# A minibinder for a diguanylate cyclase from Hippea maritima

The surface covered by the binder was a mostly helical face of a *Hippea maritima* diguanylate cyclase, where exposed hydrophobic side chains lay beside a cluster of basic ones. The binder had 64 residues in three helices.

Target sequence: MAQKNKIIQLHEEAVRDPLTGLFNRRYMNLLAEIEFKKTKRYSHPLSVLMIDIDHFKNINDKYGHKLGDLVLKHVAHEIKNHIRSSDIPIRYGGEEFVIILPNTTKESAFILAERIRNHIAATPIFVDGMEIRCTVSIGASSMEDCPETFEELVNNSDKKMYLAKQSGRNRTII

Starting binder: DEEEELRRAIRAAVRVEREFLGNDDNRISDEGYDTLEDAYEVAKKYGVSYHEFLALAFYQLDNQ

Predicted complex (target, then binder):
Amino acid sequence: MAQKNKIIQLHEEAVRDPLTGLFNRRYMNLLAEIEFKKTKRYSHPLSVLMIDIDHFKNINDKYGHKLGDLVLKHVAHEIKNHIRSSDIPIRYGGEEFVIILPNTTKESAFILAERIRNHIAATPIFVDGMEIRCTVSIGASSMEDCPETFEELVNNSDKKMYLAKQSGRNRTII
Amino acid sequence: DEEEELRRAIRAAVRVEREFLGNDDNRISDEGYDTLEDAYEVAKKYGVSYHEFLALAFYQLDNQ
Repeated sequence: MAQKNKIIQLHEEAVRDPLTGLFNRRYMNLLAEIEFKKTKRYSHPLSVLMIDIDHFKNINDKYGHKLGDLVLKHVAHEIKNHIRSSDIPIRYGGEEFVIILPNTTKESAFILAERIRNHIAATPIFVDGMEIRCTVSIGASSMEDCPETFEELVNNSDKKMYLAKQSGRNRTII
Repeated sequence: DEEEELRRAIRAAVRVEREFLGNDDNRISDEGYDTLEDAYEVAKKYGVSYHEFLALAFYQLDNQ
């Protein structure tokens, strides 16, 4: 029992981000390749969301890194609460998150992205008597755009996320 | 015998994930993907979820 629990914990450390509990980027690369091959073989829809926290540097500058970490945990929690068990949530970078959405069209991915974005915007973080509010900018991409590789699919979502930031933040671009 | 069957399935997944990490493209061949599917069909008989199966192989690869 104790040895099994220790082995399970070690496996989780290899594949997950310790702060947020989401999958780490290294493990994402393997999962993504598997999902991309599956999608191509069976002609299923596949979508990707790229999510970035708006003004995250300002949050760290104003409240310190400890509260920045709580904002990261909050966003990760909101993501986990809105996705299906088959969806794959990843901490992609310092303030960036990716969601791989198997069997999901561009339209369905947009609806999910908007649900996540709106809920984050409407739900403050309460810590030690402080109220912290944040928003996210989201880019979506889909196999419907006929990418040749998973890297292209992610890069397309990243470009859309960058456009969301340039267009005023707190929005989803597909 | 059951434990050995599960170990063989995990070892097959380790070989595929090693192939993935060992090439510059980060690609799995069609044969590698078939191997993963076949190995998981064996592993799931023992109550292992797909993510647990892949994570177990991934962990073993990192540790040798």

At the outset, the binder's first helix and following loop lay against target Leu30 and Glu33. Its second helix faced target Ile34, Lys37, Lys38 and Arg41, and its third reached across to target His11, Arg26 and Tyr27. All structures and binding changes here were computed, not measured. Each mutant was built on the best design so far, called the template.

## 1. F20T+L54W

It seemed from the prediction that F20T+L54W bound much less strongly than the starting template. Binder Phe20 had rested on target Asn29, Leu30 and Glu33, and binder Leu54 on target Ile34, but the mutant could not be placed reliably. Threonine offers less nonpolar surface and tryptophan may have crowded Ile34; either could have been responsible.

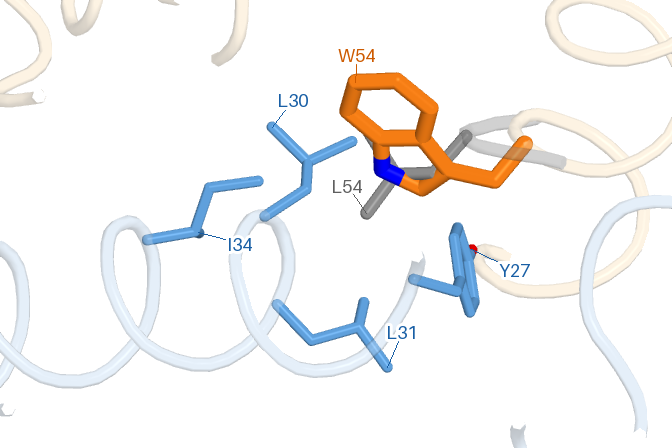
L54W laid onto the template's pose near target Tyr27, Leu30, Leu31 and Ile34, with the old side chain gray, the new one orange and target residues blue. Each close-up shows one of several predicted models, with close polar atoms joined by dashes; the description keeps to bonds found in a majority of the models.

## 2. L21F

According to the model, L21F likely enhanced binding. Binder Leu21 had made no consistent contact, whereas phenylalanine reached target Arg26 and Leu30. The larger ring presumably bridged a gap to the leucine and the aliphatic stem of the arginine. Nearby, binder Phe58 picked up target Ala14, while binder Ala55 let go of target Val15. This mutant became the template.

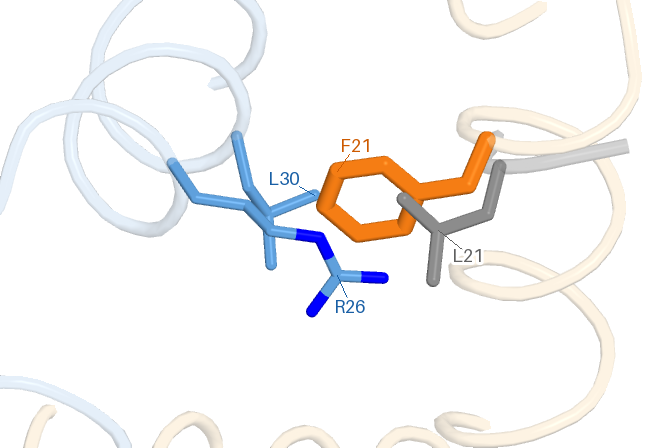
L21F beside target Arg26 and Leu30.

## 3. F21N+Y33R+Y50E+F58I

Given F21N+Y33R+Y50E+F58I, the binder was predicted to bind far worse, and no dependable pose emerged. Four aromatic rings went at once. Binder Phe21 had covered target Arg26 and Leu30, and Phe58 had lain against target Ala14, Val15, Arg26 and Tyr27. Binder Tyr33 had leaned on the target's basic cluster, while Tyr50 only grazed target Ile34. The blame could not be apportioned.

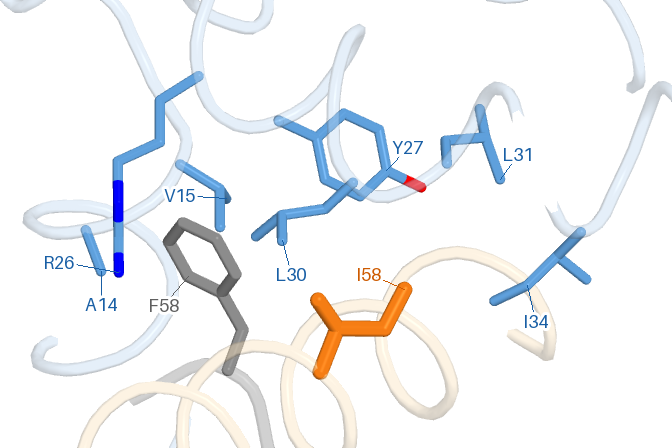
F58I among target Ala14, Val15, Arg26, Tyr27 and Leu30.

## 4. L56K+F58W

One would have expected L56K+F58W to bind much more weakly than the template. Its position on the target was uncertain. Binder Leu56 had only brushed target His11, so the well-surrounded Phe58 was the more obvious suspect: tryptophan may not have fitted between target Ala14, Arg26 and Tyr27. A penalty from the new lysine could not be excluded.

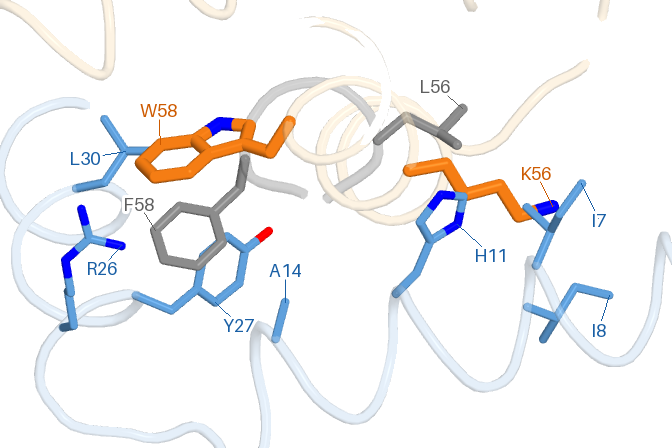
F58W and L56K laid onto the template's pose near target His11, Ala14, Arg26 and Tyr27.

## 5. R11Q+H51R

The model classed R11Q+H51R as affinity-enhancing. Binder position 11 made no lasting contact with either side chain. Binder His51 had skimmed target Tyr27, but the longer arginine formed a salt bridge with target Glu35, hydrogen-bonded to the backbone of target Ser86 and lay against target Ile88. That reach was the likelier source of the gain, though it was not tested alone. Both mutations were kept.

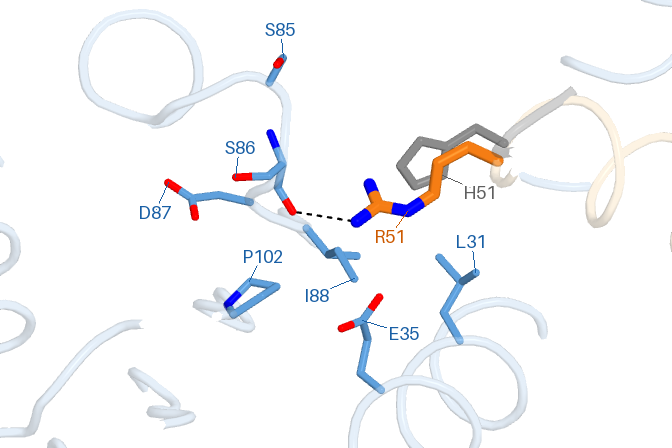
H51R near target Glu35, Ser86 and Ile88.

## 6. E17Q

The E17Q mutant appeared, in the model, to bind about as strongly as the template. Glutamine sat against target Leu30 just as glutamate had, and binder Leu56 gained a contact with target Ile7. The two side chains are nearly the same shape, which suggested that the charge mattered little here. The template kept Glu17.

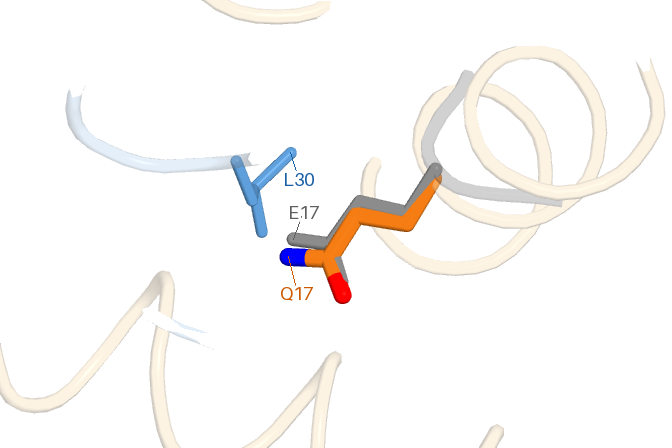
E17Q next to target Leu30.

## 7. F21L+E37R

The calculation indicated that F21L+E37R likely diminished binding greatly, leaving no trustworthy pose. Returning to Leu21 gave up the ring that covered target Arg26 and Leu30, but the starting binder had docked with that leucine. Suspicion therefore fell on binder position 37, where glutamate had paired with target Arg41 and hydrogen-bonded to target Tyr42. An arginine there would probably have been repelled by Arg41.

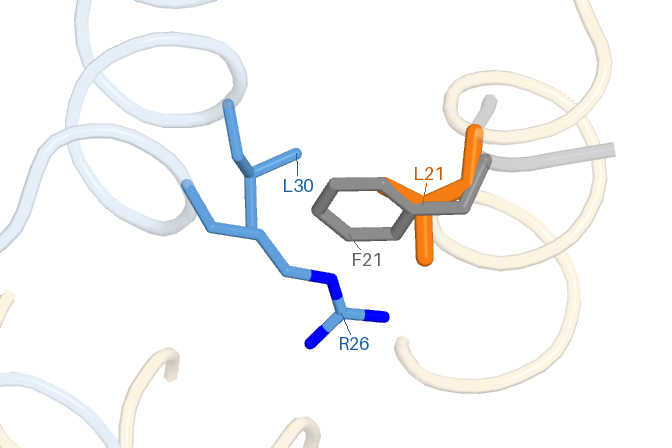
F21L laid onto the template's pose beside target Arg26 and Leu30.

## 8. F20L+I28L+D62M

With F20L+I28L+D62M, the binder was predicted to bind better. Binder Leu20 retained only target Leu30 from the phenylalanine's contacts. Binder Leu28, like the isoleucine, packed against target Glu33 and Ile34 and made backbone hydrogen bonds to target Glu33 and Lys37. Binder Met62 traded a salt bridge to target Arg26 for packing against it, and binder Glu37 lost its bridge to target Arg41. The contacts did not readily explain the gain, but all three mutations were carried forward.

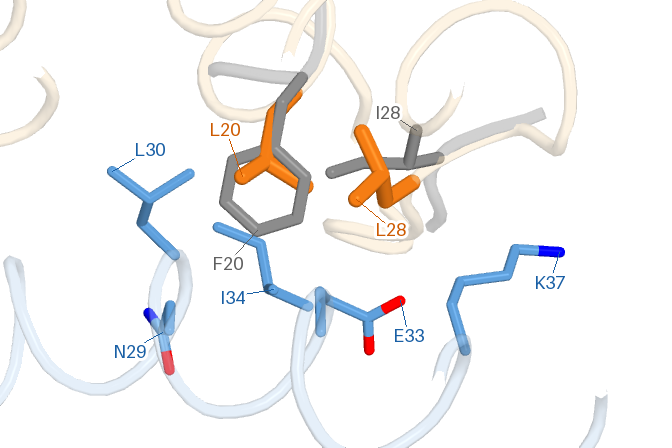
I28L and F20L along target Asn29, Leu30, Glu33, Ile34 and Lys37.

## 9. E17F+E37M+A55S+L56I

E17F+E37M+A55S+L56I was expected to bind more tightly than the template. Binder Phe17 gave target Leu30 a nonpolar partner in place of a carboxylate, and Met37 just reached target Ile34, where the glutamate no longer had a steady contact. Binder Ser55 grazed target Val15 and Tyr27 rather than His11, which Ile56 still contacted. Binder Phe58 also gained target Leu30, while Leu20 shifted from it to target Glu33. Better burial of the hydrophobic patch was a plausible explanation, and all four joined the template.

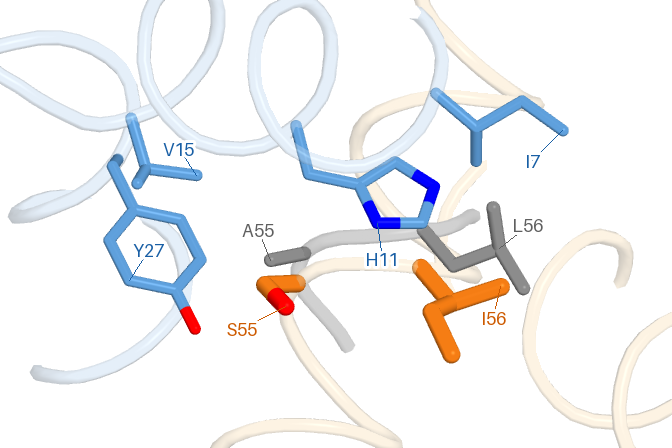
A55S and L56I near target Ile7, His11, Val15 and Tyr27.

## 10. F17A+L20Y+Y59A

The prediction marked F17A+L20Y+Y59A as affinity-reducing. Binder Tyr20 extended beyond target Glu33 to Asn29 and Leu30, hydrogen-bonding to the Asn29 backbone. However, binder Ala17 scarcely reached target Leu30, and Ala59 kept target His11 while losing Leu10 and Ala14. The two missing rings probably cost more than the new tyrosine supplied.

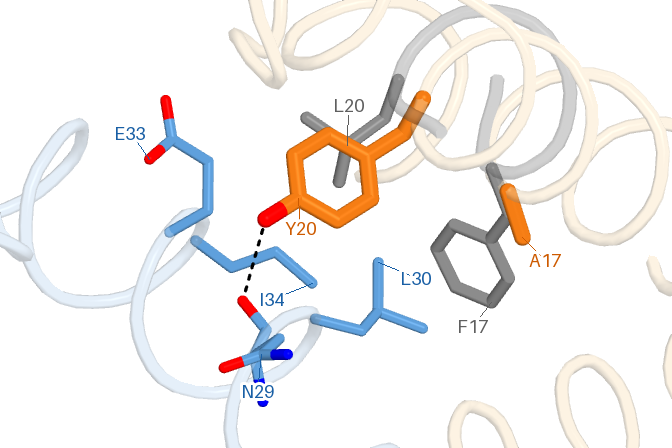
L20Y and F17A facing target Asn29, Leu30, Glu33 and Ile34.

## 11. F17L+Y33R+Y50E

It seemed that F17L+Y33R+Y50E bound far less strongly in the model, which found no convincing placement. Binder Phe17 had covered target Leu30, and Tyr50 had been at the fringe of target Ile34. Binder Tyr33 had lain along target Lys37, Lys38 and Arg41, whose long stems suit an aromatic ring but whose charges should oppose arginine. Mutant 3 had also contained Y33R+Y50E, implicating the pair without separating its members.

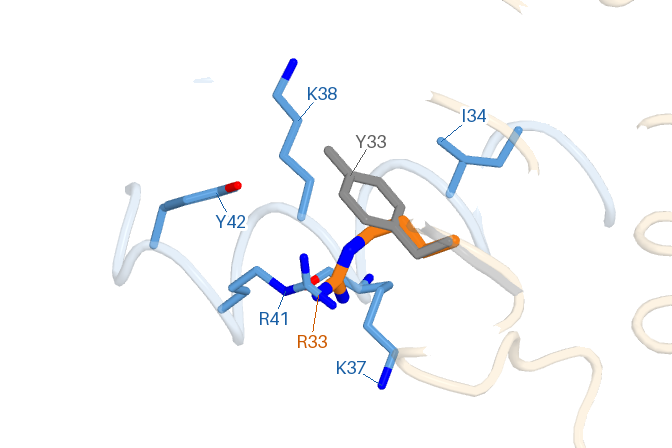
Y33R laid onto the template's pose near target Lys37, Lys38 and Arg41.

## 12. R51M+S55Y+M62E

By the model's account, R51M+S55Y+M62E likely weakened binding. Binder Met51 lost the arginine's hydrogen bond, by then to the backbone of target Ser85, and only brushed target Phe23 and Tyr27. Yet binder Tyr55 packed against target His11, Val15, Phe23 and Tyr27 and hydrogen-bonded to target Arg16, while Glu62 restored a salt bridge to target Arg26. Losing Arg51 may have outweighed these additions, or the bulky tyrosine may have displaced binder Tyr59, which left target Ala14.

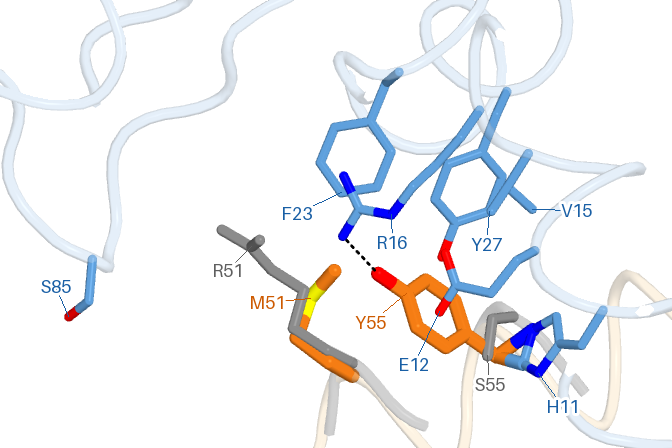
S55Y and R51M near target His11, Val15, Arg16, Phe23, Tyr27 and Ser85.

## 13. L54P+F58K

Once given L54P+F58K, the binder was predicted to bind much worse. Binder Pro54 still met target Ile34 and added Leu30, but proline within a helix removes a backbone hydrogen bond and tends to distort it. Binder Lys58 kept only target Leu30, abandoning Val15, Arg26 and Tyr27, and brought a positive charge near that arginine. Either mutation could have undermined the third helix's fit.

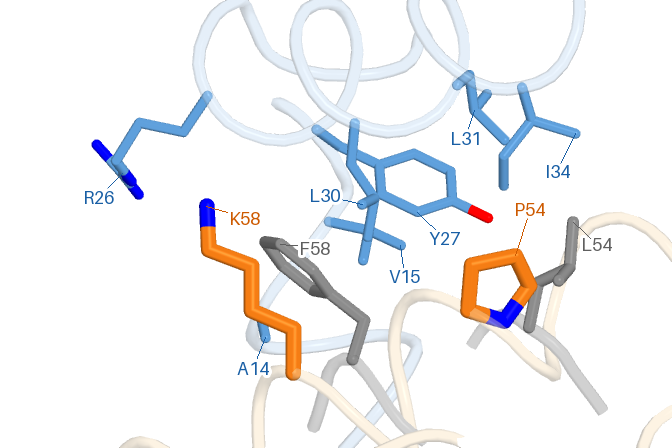
F58K and L54P near target Val15, Arg26, Tyr27, Leu30 and Ile34.

## 14. R8E+N26E+L61Y

One would have expected R8E+N26E+L61Y to bind more tightly than the template. Binder positions 8 and 61 had no steady target contact before or after, and position 26 stayed at the edge of target Glu33. The effect was perhaps indirect, through overall charge or helix positioning: binder Arg7, Phe21 and Glu52 gained target Ile7, Asn29 and Leu10, respectively, while Phe58 lost target Val15. This mutant became the template.

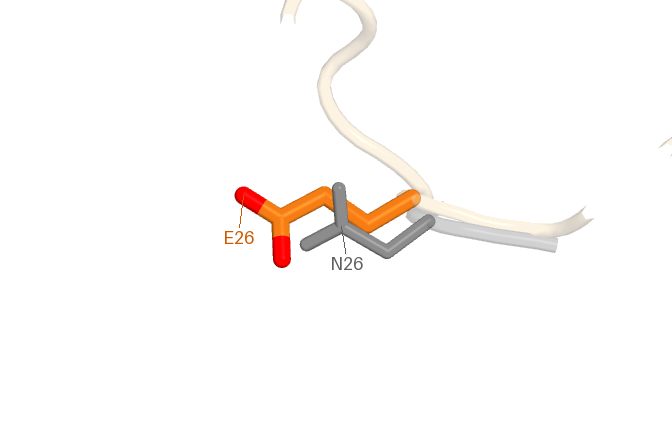
N26E, with no target residue close enough to be drawn.

## 15. F21E+Y46E+F58T

The computed verdict on F21E+Y46E+F58T was a large loss of affinity. Binder Glu21 formed a salt bridge with target Arg26 but no longer covered Asn29 and Leu30. Binder Thr58 touched target Val15, Tyr27 and Leu30 with a much smaller side chain and lost Arg26. The backbone hydrogen bond from binder position 46 to target Lys4 survived, although the first helix lost its contacts with target Gln3 and Ile7. An ion pair apparently could not make up for the missing aromatic surface.

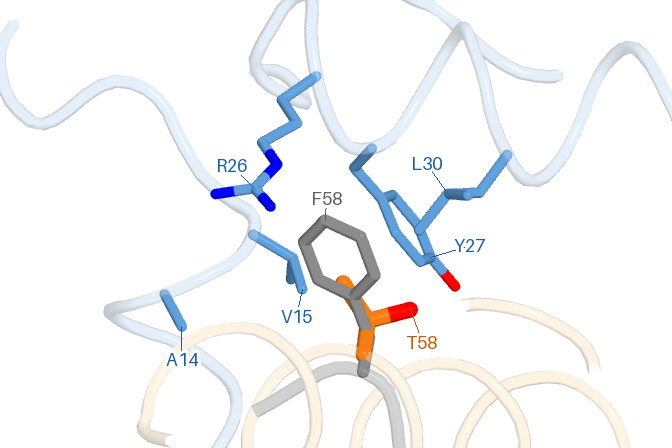
F58T among target Val15, Arg26, Tyr27 and Leu30.

## 16. E3D+Y33F+D34E+E52D

The E3D+Y33F+D34E+E52D mutant seemed, in the prediction, to bind less strongly than the template. Binder Phe33 stayed on the basic cluster but lost target Ile34, and Glu34 preserved the salt bridge to target Arg41. Shortening the other two acids looked more costly. Binder Asp3 lost the glutamate's hydrogen bond to target Gln3 and its packing on Ile7, while Asp52 left target Leu10 and sat near the like charge of target Glu12. None was tested singly.

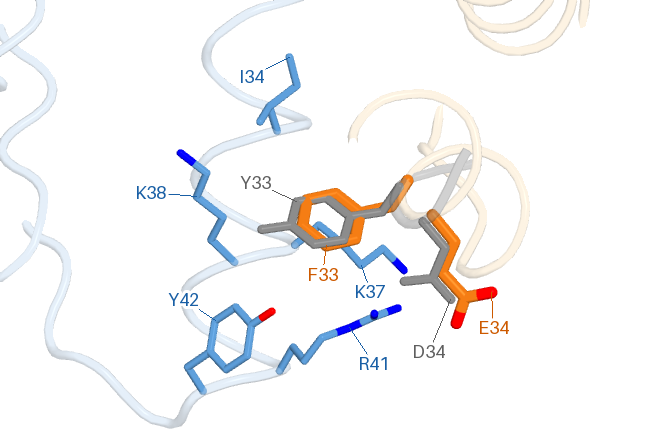
Y33F and D34E against target Ile34, Lys37, Lys38 and Arg41.

## What this target wants from a binder

The best design was mutant 14, with a confidently modelled interface and far better predicted binding than the start. It carried R8E+R11Q+E17F+F20L+L21F+N26E+I28L+E37M+H51R+A55S+L56I+L61Y+D62M.

Final binder: DEEEELREAIQAAVRVFRELFGNDDERLSDEGYDTLMDAYEVAKKYGVSYREFLSIAFYQYMNQ

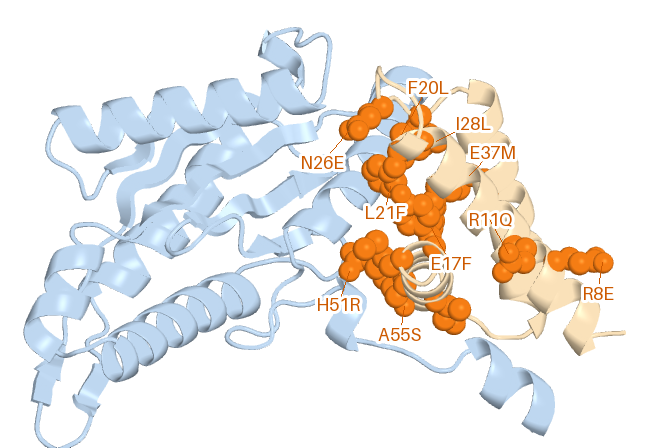
The final complex, with the target pale blue, the binder pale orange and side chains that differ from the start as orange spheres.

The predictions favored nonpolar cover over target Leu30 and Ile34: phenylalanines at binder positions 17, 21 and 58, and leucines at 28, 36 and 54. Only Phe21's benefit was shown in isolation, but every mutant replacing Phe58 fared far worse. The target's basic cluster suited binder Tyr33 flanked by acids at 30 and 34, with the backbone of binder residue 28 hydrogen-bonded to target Glu33 and Lys37. At the edges, the favored designs had Arg51 reaching the backbone near target Ser85, Tyr59 over target His11 and Ala14, and glutamates at binder positions 3 and 52.

With the caveat that these mutations came in groups, the predictions argued against positive charge at binder positions 33, 37 and 58, proline or tryptophan at 54, and exchanging interface aromatic rings for small or polar side chains, even when a salt bridge came in return.